# Mutating a minibinder against a DUF72 protein

The target was a DUF72 domain-containing protein from Bacteroidota.

Target sequence: MDFGKLADISRVDFTLPPNHPDTLPLLQQSGSYLKPQVYVGLPVWVNKAWVGKYYPAGIPEKESLLWYGKQFNTIELNSTHYHIPSPDTIDRWRNMVPRGFKFCPKFPQLISHEAALRSTQDVTAAFCSAIAGLEDKLGEAFLQLPPSFAPNQLPDLEAFLQFVPESVPLTIELRHPDWFVDNIASMELFEVLEKYKAGTVLTDVAGRRDVLHMRLTTPSAMIRFVGNGLHPTDYTRIDAWVERLQEWFSNGLRQLYFFVHEPDNTLAPELEIYLVERLNKVCGFDLKLPKKYVQPVQGELF

Starting binder sequence: GKKIRTPAQIAEEEEDAMFLLQAILEKRGVTDSDDDDALGERLMREILEAFENGDLDLEASRQLVREIRA

The predicted pose of the binder on its target:
């Protein structure tokens, strides 16, 4: 069963939670008022419907990442959840995207789910070594923990954080509601994350409003946004996020990764374009918009 | 037979395995699922083993993707 998927969203209250009381103080103490780094992207780079629309007509599928990187500046890299790529694969990915592009790899399922972090030192070292080959194109890796990963497992998370190399920027996605209902569990969690400079992943999805929180533990935010097929609430939810992000940028947020999901990812670029337009207008950025490929009278990419 | 595999060929197999896995998961309606991620890891392992054993080659893999998406 898909996390947070709902057949009927008509009764969902999509109001974003208020900031956690420690979020703005963290940003003010640890952040920067220099121009933040903003990355907006998708969870896949291959989709046949994008050829002739966001990618030039007739490109081979193997060129999709090249053209994705010309249109978007980051990717939520999910294939690493299923397989640790070889050095040659990592080299190919690094070489196919422009300077400044960021890959945000998802930790292997073997580490996060099957082992639940226990006894994973060797495979974690192998994964971290592999993604280090992305060099300056490594963004923030994220560890998605299953809904069964509960507060009594905080010692397992802390032990895991002790052996992740400091050179790997790391963010943590927690999905058990008791992390956010129990004040003591929440306090202990966020203290551990701050101690190891691990960030938080904020996942906005219709069916799991109970685990959406507004606590940043580093001056970087990672947001995984799951829309509902370009439903009107996709747009009002994006507007609410942009307003919240303006507040965070104004208080010292240094870095943003925002990943736009749609149940049909064919639709995701349209929502990403809306998000980038809103970020530019409201937050004063000059982020590049993805261009549509229209017959050769349009666009600089011809 | 496919007896000798260069690092570049292994990387090409990994990429095609990723495309095949994506197609299979999309057909099954598997998205960002909490408890079904073990299916994806198991399928990826099987696909990569099939390349390694010579039971699958790049042309066959690409044909399977076309058939799944048809």
């Amino acid at each position: 069963m898909d996390f947070g998927k709902l057949a009927d969203i008509s009764r969902v209250d999509f109001t974003l939670p208020p900031n956690h009381p420690d979020t703005l103080p963290l940003l003010q103490q640890s952040g920067s008022y220099l121009k933040p780094q903003v990355y907006v992207g998708l969870p896949v780079w291959v989709n046949k419907a994008w050829v002739g629309k966001y990618y030039p007509a007739g490109i081979p599928e193997k060129e999709s990442l090249l053209w994705y990187g010309k249109q978007f500046n980051t990717i939520e890299l999910n294939s690493t959840h299923y397989h640790i790529p070889s050095p040659d694969t990592i080299d190919r990915w690094r070489n196919m995207v422009p300077r400044g592009f960021k890959f945000c790899p998802k930790f292997p399922q073997l580490i996060s789910h099957e082992a639940a972090l226990r006894s994973t030192q060797d495979v974690t070292a192998a994964f971290c070594s592999a993604i280090a080959g992305l060099e300056d194109k490594l963004g923030e890796a994220f560890l998605q923990l299953p809904p069964s990963f509960a507060p009594n497992q905080l010692p397992d998370l802390e032990a895991f954080l002790q052996f992740v190399p400091e050179s790997v920027p790391l963010t943590i996605e927690l999905r058990h509601p008791d992390w956010f209902v129990d004040n003591i569990a929440s306090m202990e969690l966020f203290e551990v994350l701050e101690k190891y400079k691990a960030g938080t992943v904020l996942t906005d999805v219709a069916g799991r409003r109970d685990v959406l929180h507004m606590r940043l533990t580093t001056p970087s935010a990672m947001i995984r946004f799951v829309g509902n097929g370009l439903h009107p609430t996709d747009y009002t939810r994006i507007d609410a996020w942009v307003e919240r992000l303006q507040e965070w940028f104004s208080n010292g947020l240094r870095q943003l990764y925002f990943f736009v999901h749609e149940p049909d990812n064919t639709l995701a670029p349209e929502l990403e374009i809306y998000l980038v337009e809103r970020l530019n207008k409201v937050c004063g950025f000059d982020l590049k918009l993805p261009k549509k490929y229209v017959q050769p009278v349009q666009g600089e990419l011809f | 037979g496919k007896k000798i595999r260069t690092p570049a060929q292994i990387a090409e197999e990994e990429e095609d395995a990723m495309f095949l896995l994506q197609a299979i998961l999309e057909k099954r309606g598997v998205t960002d699922s909490d408890d079904d991620d073990a299916l994806g890891e198991r399928l990826m392992r099987e696909i990569l083993e099939a390349f390694e054993n010579g039971d699958l080659d790049l042309e066959a893999s690409r044909q399977l993707v076309r058939e799944i998406r048809a």

Every structure here was predicted, and every binding outcome was computed from those models rather than measured.

## Step 1: Glu14 to Thr

Glu14, in the binder's first helix, hydrogen bonded to target His83, Ser86 and Thr89, and to the backbone of Ser86. With threonine in its place, predicted binding was far weaker, and the starting design remained the parent, the best design so far. The mutant could not be placed reliably on the target. Threonine was probably too short to reach glutamate's partners.

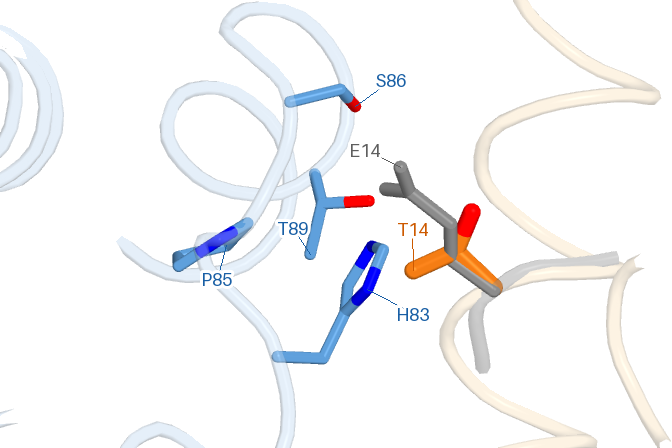
Binder Glu14 to Thr, with the old side chain in gray, the new one in orange, and target His83, Pro85, Ser86 and Thr89 in blue. These views use one predicted model apiece and draw its polar contacts as dashes; the text counts only contacts that most of the models share.

## Step 2: Asp37 to Glu

Asp37, in a binder loop, only grazed target Gln109. The mutation was predicted to be harmless but no help, and was not kept. Glu37 found no lasting partner, which may explain why its extra length mattered little. Elsewhere, binder Gln22 met target Val44, and binder Asp32 made a backbone hydrogen bond with target Phe3.

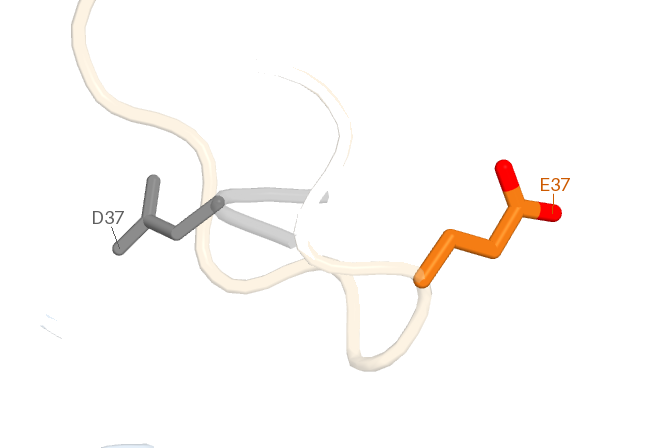
Binder Asp37 to Glu, with the parent overlaid on the new pose and no target residue near enough to draw.

## Step 3: Asp34 to Ile

Binder loop residue Asp34 lay against target Phe3 and formed a salt bridge with Arg175. The isoleucine variant scored level with the parent, which was retained.

Ile34 touched target Phe3, Arg224, Val226 and His261, and its backbone hydrogen bonded to Arg175. Binder Thr31 gained a hydrogen bond to the backbone of target Pro263, and binder Ser33 bonded to target Glu76 and Asn78. These contacts may have offset the lost salt bridge.

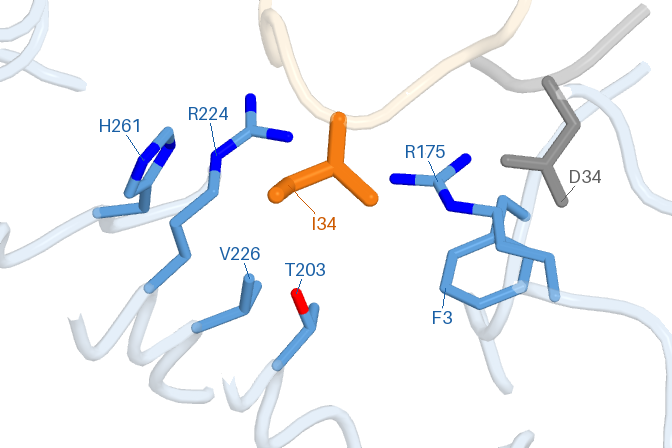
Binder Asp34 to Ile, overlaid in the new pose among target Phe3, Arg175, Thr203, Arg224, Val226 and His261.

## Step 4: Glu14 to Asn and Asp35 to Glu

This step changed both binder Glu14, with its bonds to target His83, Ser86 and Thr89, and binder Asp35, a loop residue without a consistent partner. Predicted affinity fell sharply, and both mutations were dropped.

No dependable pose emerged. Neither mutation was tested alone, but step 1 made position 14 the likelier cause: asparagine, like threonine, lacks the reach and charge of glutamate.

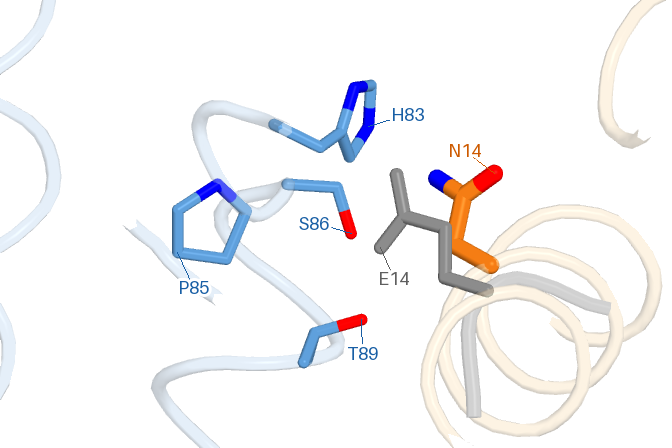
Binder Glu14 to Asn beside target His83, Pro85, Ser86 and Thr89.

## Step 5: Glu41 to Lys

Glu41, in the binder's second helix, sat near target Glu114, another negative side chain. The modelled interface improved with lysine, and this design became the parent.

Lys41 made no persistent target contact, so the benefit plausibly came from relieving repulsion. The binder also shifted. Its Met18 left target Trp45 and gained His83, its Leu21 moved from target Tyr82 to Ser79, and its Gln22 bonded to the backbone of target Trp45. Binder Ala8 lost its backbone hydrogen bond to target Asp88.

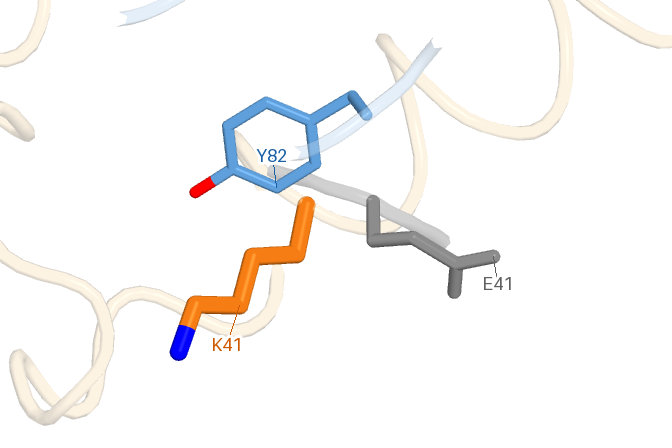
Binder Glu41 to Lys, overlaid in the new pose near target Tyr82.

## Step 6: Leu48 to Phe

Leu48, further along the binder's second helix, rested against target Tyr82 and His83. The mutant scored below the parent and was set aside.

Phe48 kept His83 but lost Tyr82, suggesting that a larger, flat ring fitted less well than branched leucine. Binder Leu21 picked up target Tyr82, and binder Arg69 formed a salt bridge with target Glu61, without making up the difference.

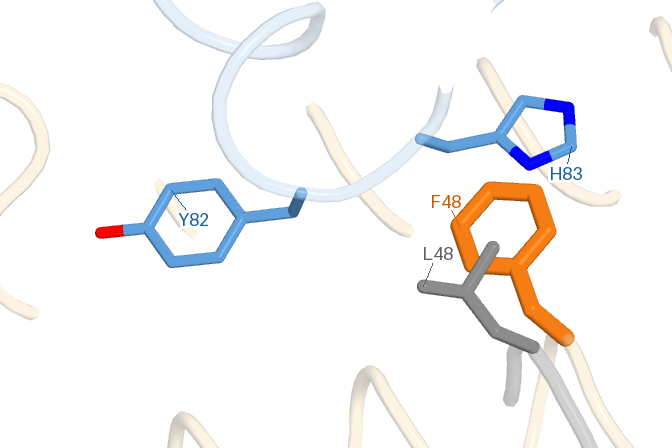
Binder Leu48 to Phe beside target Tyr82 and His83.

## Step 7: Asp32 to Phe

In the parent, binder loop residue Asp32 touched target Phe3 and formed a salt bridge with Arg175. Phenylalanine was predicted to be harmful and was not carried forward.

The pose changed, leaving Phe32 without a stable contact. Binder Ser33 lost target His81 and His113, and binder Gln22 lost its bond to the backbone of target Trp45. The salt bridge had probably helped to position the loop.

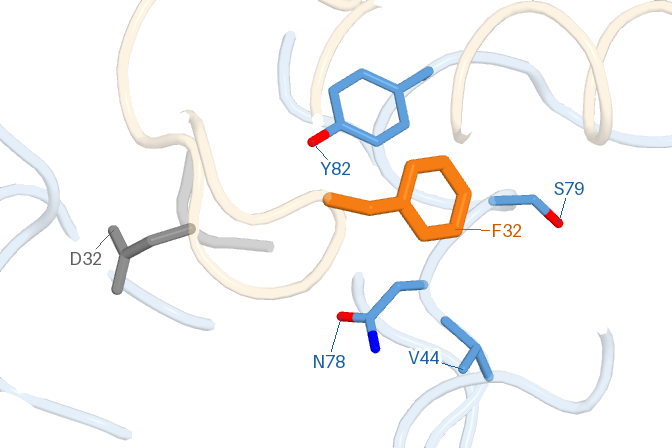
Binder Asp32 to Phe, overlaid in the new pose with target Val44, Asn78, Ser79 and Tyr82.

## Step 8: Phe19 to Tyr and Leu25 to Ala

Both positions lay in the binder's first helix, Phe19 against target Val46, Glu61 and Lys62, and Leu25 against target Asn78 and Ser79. The modelled interface deteriorated greatly, so the parent stood.

In a shifted pose, Tyr19 kept Val46 and hydrogen bonded to Glu61, while Ala25 merely brushed target Asn78 and Tyr82. Binder Gln22 lost target Trp45 and Val46, although binder Glu12 and Met18 gained contacts. Removing leucine's bulk may have unseated the helix, but the added hydroxyl could also have contributed.

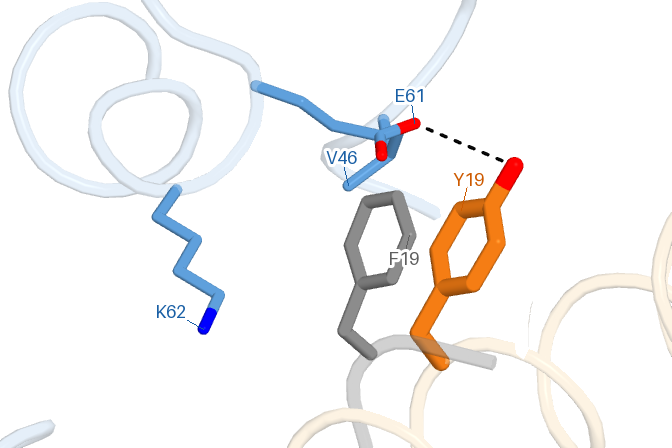
Binder Phe19 to Tyr with target Val46, Glu61 and Lys62.

## Step 9: Thr31 to Asp

Binder loop residue Thr31 touched target Pro43, hydrogen bonded to His261, and bonded through its backbone to Lys106 and Arg224. Predicted affinity hardly moved, and the mutation was left behind.

Asp31 hydrogen bonded to target Gln144 and formed salt bridges with Arg175 and Arg224. However, binder Asp32 lost its own bridge to Arg175, and binder Ser33 lost target His81 and His113. The loop apparently traded one set of interactions for another of similar value.

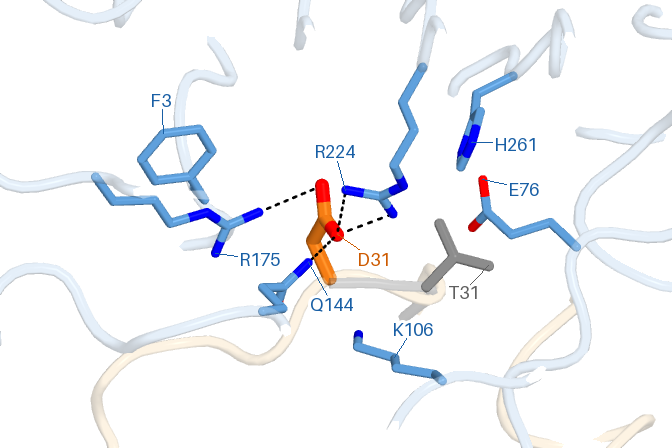
Binder Thr31 to Asp among target Phe3, Glu76, Lys106, Gln144, Arg175, Arg224 and His261.

## Step 10: Asp35 to Ser

Binder Asp35 now formed a salt bridge with target Lys5 and bonded to the backbone of Phe3, but also pressed against the target's negatively charged Asp2. Serine left predicted binding about the same and was not adopted.

Ser35 hydrogen bonded to Asp2, so the loss of an attraction may have been balanced by the loss of a repulsion.

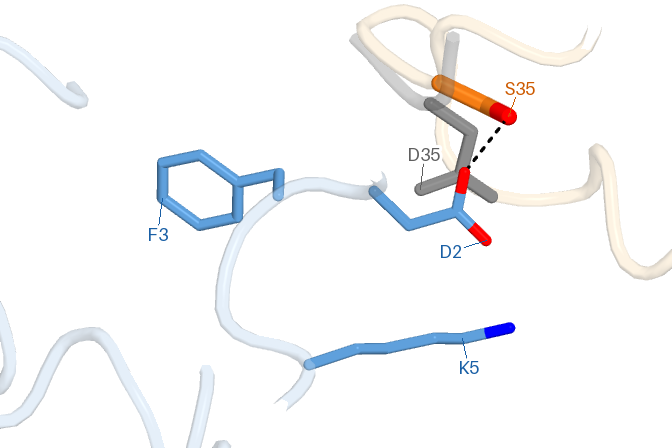
Binder Asp35 to Ser beside target Asp2, Phe3 and Lys5.

## Step 11: Leu48 to Tyr

Binder Leu48, still in contact with target Tyr82 and His83, was replaced by tyrosine. This variant scored far below the parent and was discarded.

Its placement was too uncertain to read contacts from. Together with step 6, the result suggested that aromatic rings suited this site poorly, with the hydroxyl perhaps adding further bulk or unwelcome polarity.

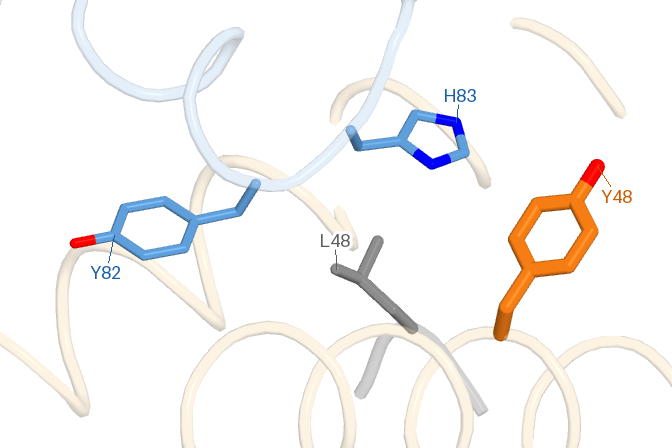
Binder Leu48 to Tyr beside target Tyr82 and His83.

## Step 12: Glu26 to Asp

Glu26, in the binder's first helix, touched target Val44, hydrogen bonded to Asn47 and lay near the like charge of Asp264. Predicted affinity rose, and the Asp26 design became the parent.

Aspartate kept the Val44 and Asn47 contacts but no longer approached Asp264. Shortening the side chain probably eased repulsion while preserving the hydrogen bond. Elsewhere, binder Asp34 lost touch with target Phe3.

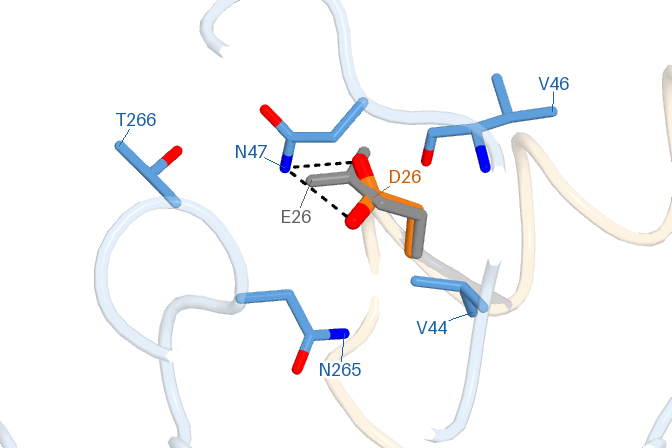
Binder Glu26 to Asp with target Val44, Val46, Asn47, Asn265 and Thr266.

## Step 13: Met18 to Phe and Gln22 to Glu

On the same binder helix, Met18 contacted target Ser79, His83 and Trp93. Binder Gln22 lay against target Trp45 and Val46 and bonded to the Trp45 backbone. Predicted binding was stronger with the pair, and both mutations passed into the new parent.

Phe18 retained methionine's partners and added target Pro85 and Thr89, while Glu22 reproduced glutamine's contacts. The ring may have filled its site more fully, but the new charge could also have mattered, and neither mutation was isolated.

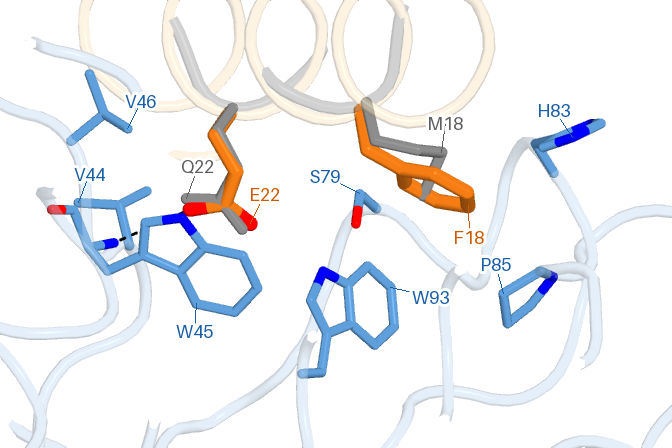
Binder Met18 to Phe and Gln22 to Glu with target Val44, Trp45, Val46, Ser79, His83, Pro85 and Trp93.

## Step 14: Glu12 to Arg

Glu12, in the binder's first helix, had only a glancing contact with target Lys62. The modelled interface was about as good after the charge reversal, and the parent was kept. Arg12 had no regular partner, suggesting that this position contributed little.

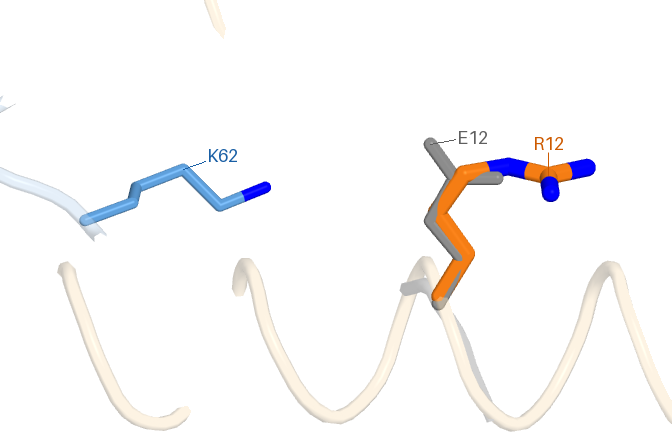
Binder Glu12 to Arg near target Lys62.

## Step 15: Leu64 to Phe

Leu64, in the binder's third helix, had no sustained contact with the target. The mutation was predicted to be very harmful and was rejected.

Phe64 did not engage the target either, so the contacts did not explain the result. One possibility was that the ring disturbed the binder's own packing.

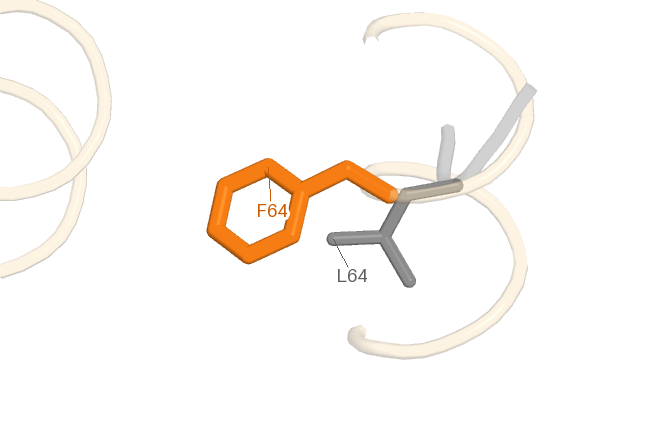
Binder Leu64 to Phe, with no target residue near enough to draw.

## The final design and what the predictions favored

The best design came from step 13 and scored far above the start in predicted binding, with a confidently modelled interface. It carried Met18 to Phe, Gln22 to Glu, Glu26 to Asp and Glu41 to Lys.

Final binder sequence: GKKIRTPAQIAEEEEDAFFLLEAILDKRGVTDSDDDDALGKRLMREILEAFENGDLDLEASRQLVREIRA

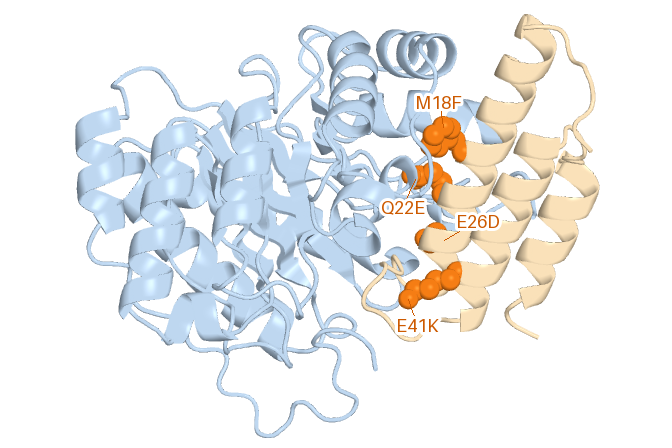
The final complex, with the target in pale blue, the binder in pale orange and the mutated side chains as orange spheres.

The binder's first helix carried much of the interface. There the predictions favored a long acidic side chain at position 14, reaching target His83, Ser86 and Thr89, and a short one at 26, bonding to target Asn47 while clearing Asp264. Binder Phe18, against target Pro85 and Trp93, and Glu22, at the target's Trp45 backbone, were favored as a pair. Hydrophobic Phe19 and Leu25 of the binder appeared worth preserving, though they were only changed together.

In the second helix, the models preferred leucine at 48 against target Tyr82 and His83, and lysine over glutamate at 41, where the acid had approached target Glu114. The binder loop tolerated mutations at 31, 34, 35 and 37 without gain, but favored aspartate over phenylalanine at 32, facing target Arg175.

The predictions argued against shortening binder Glu14, placing aromatic rings at binder positions 32, 48 or 64, and leaving acidic side chains close to target Glu114 or Asp264.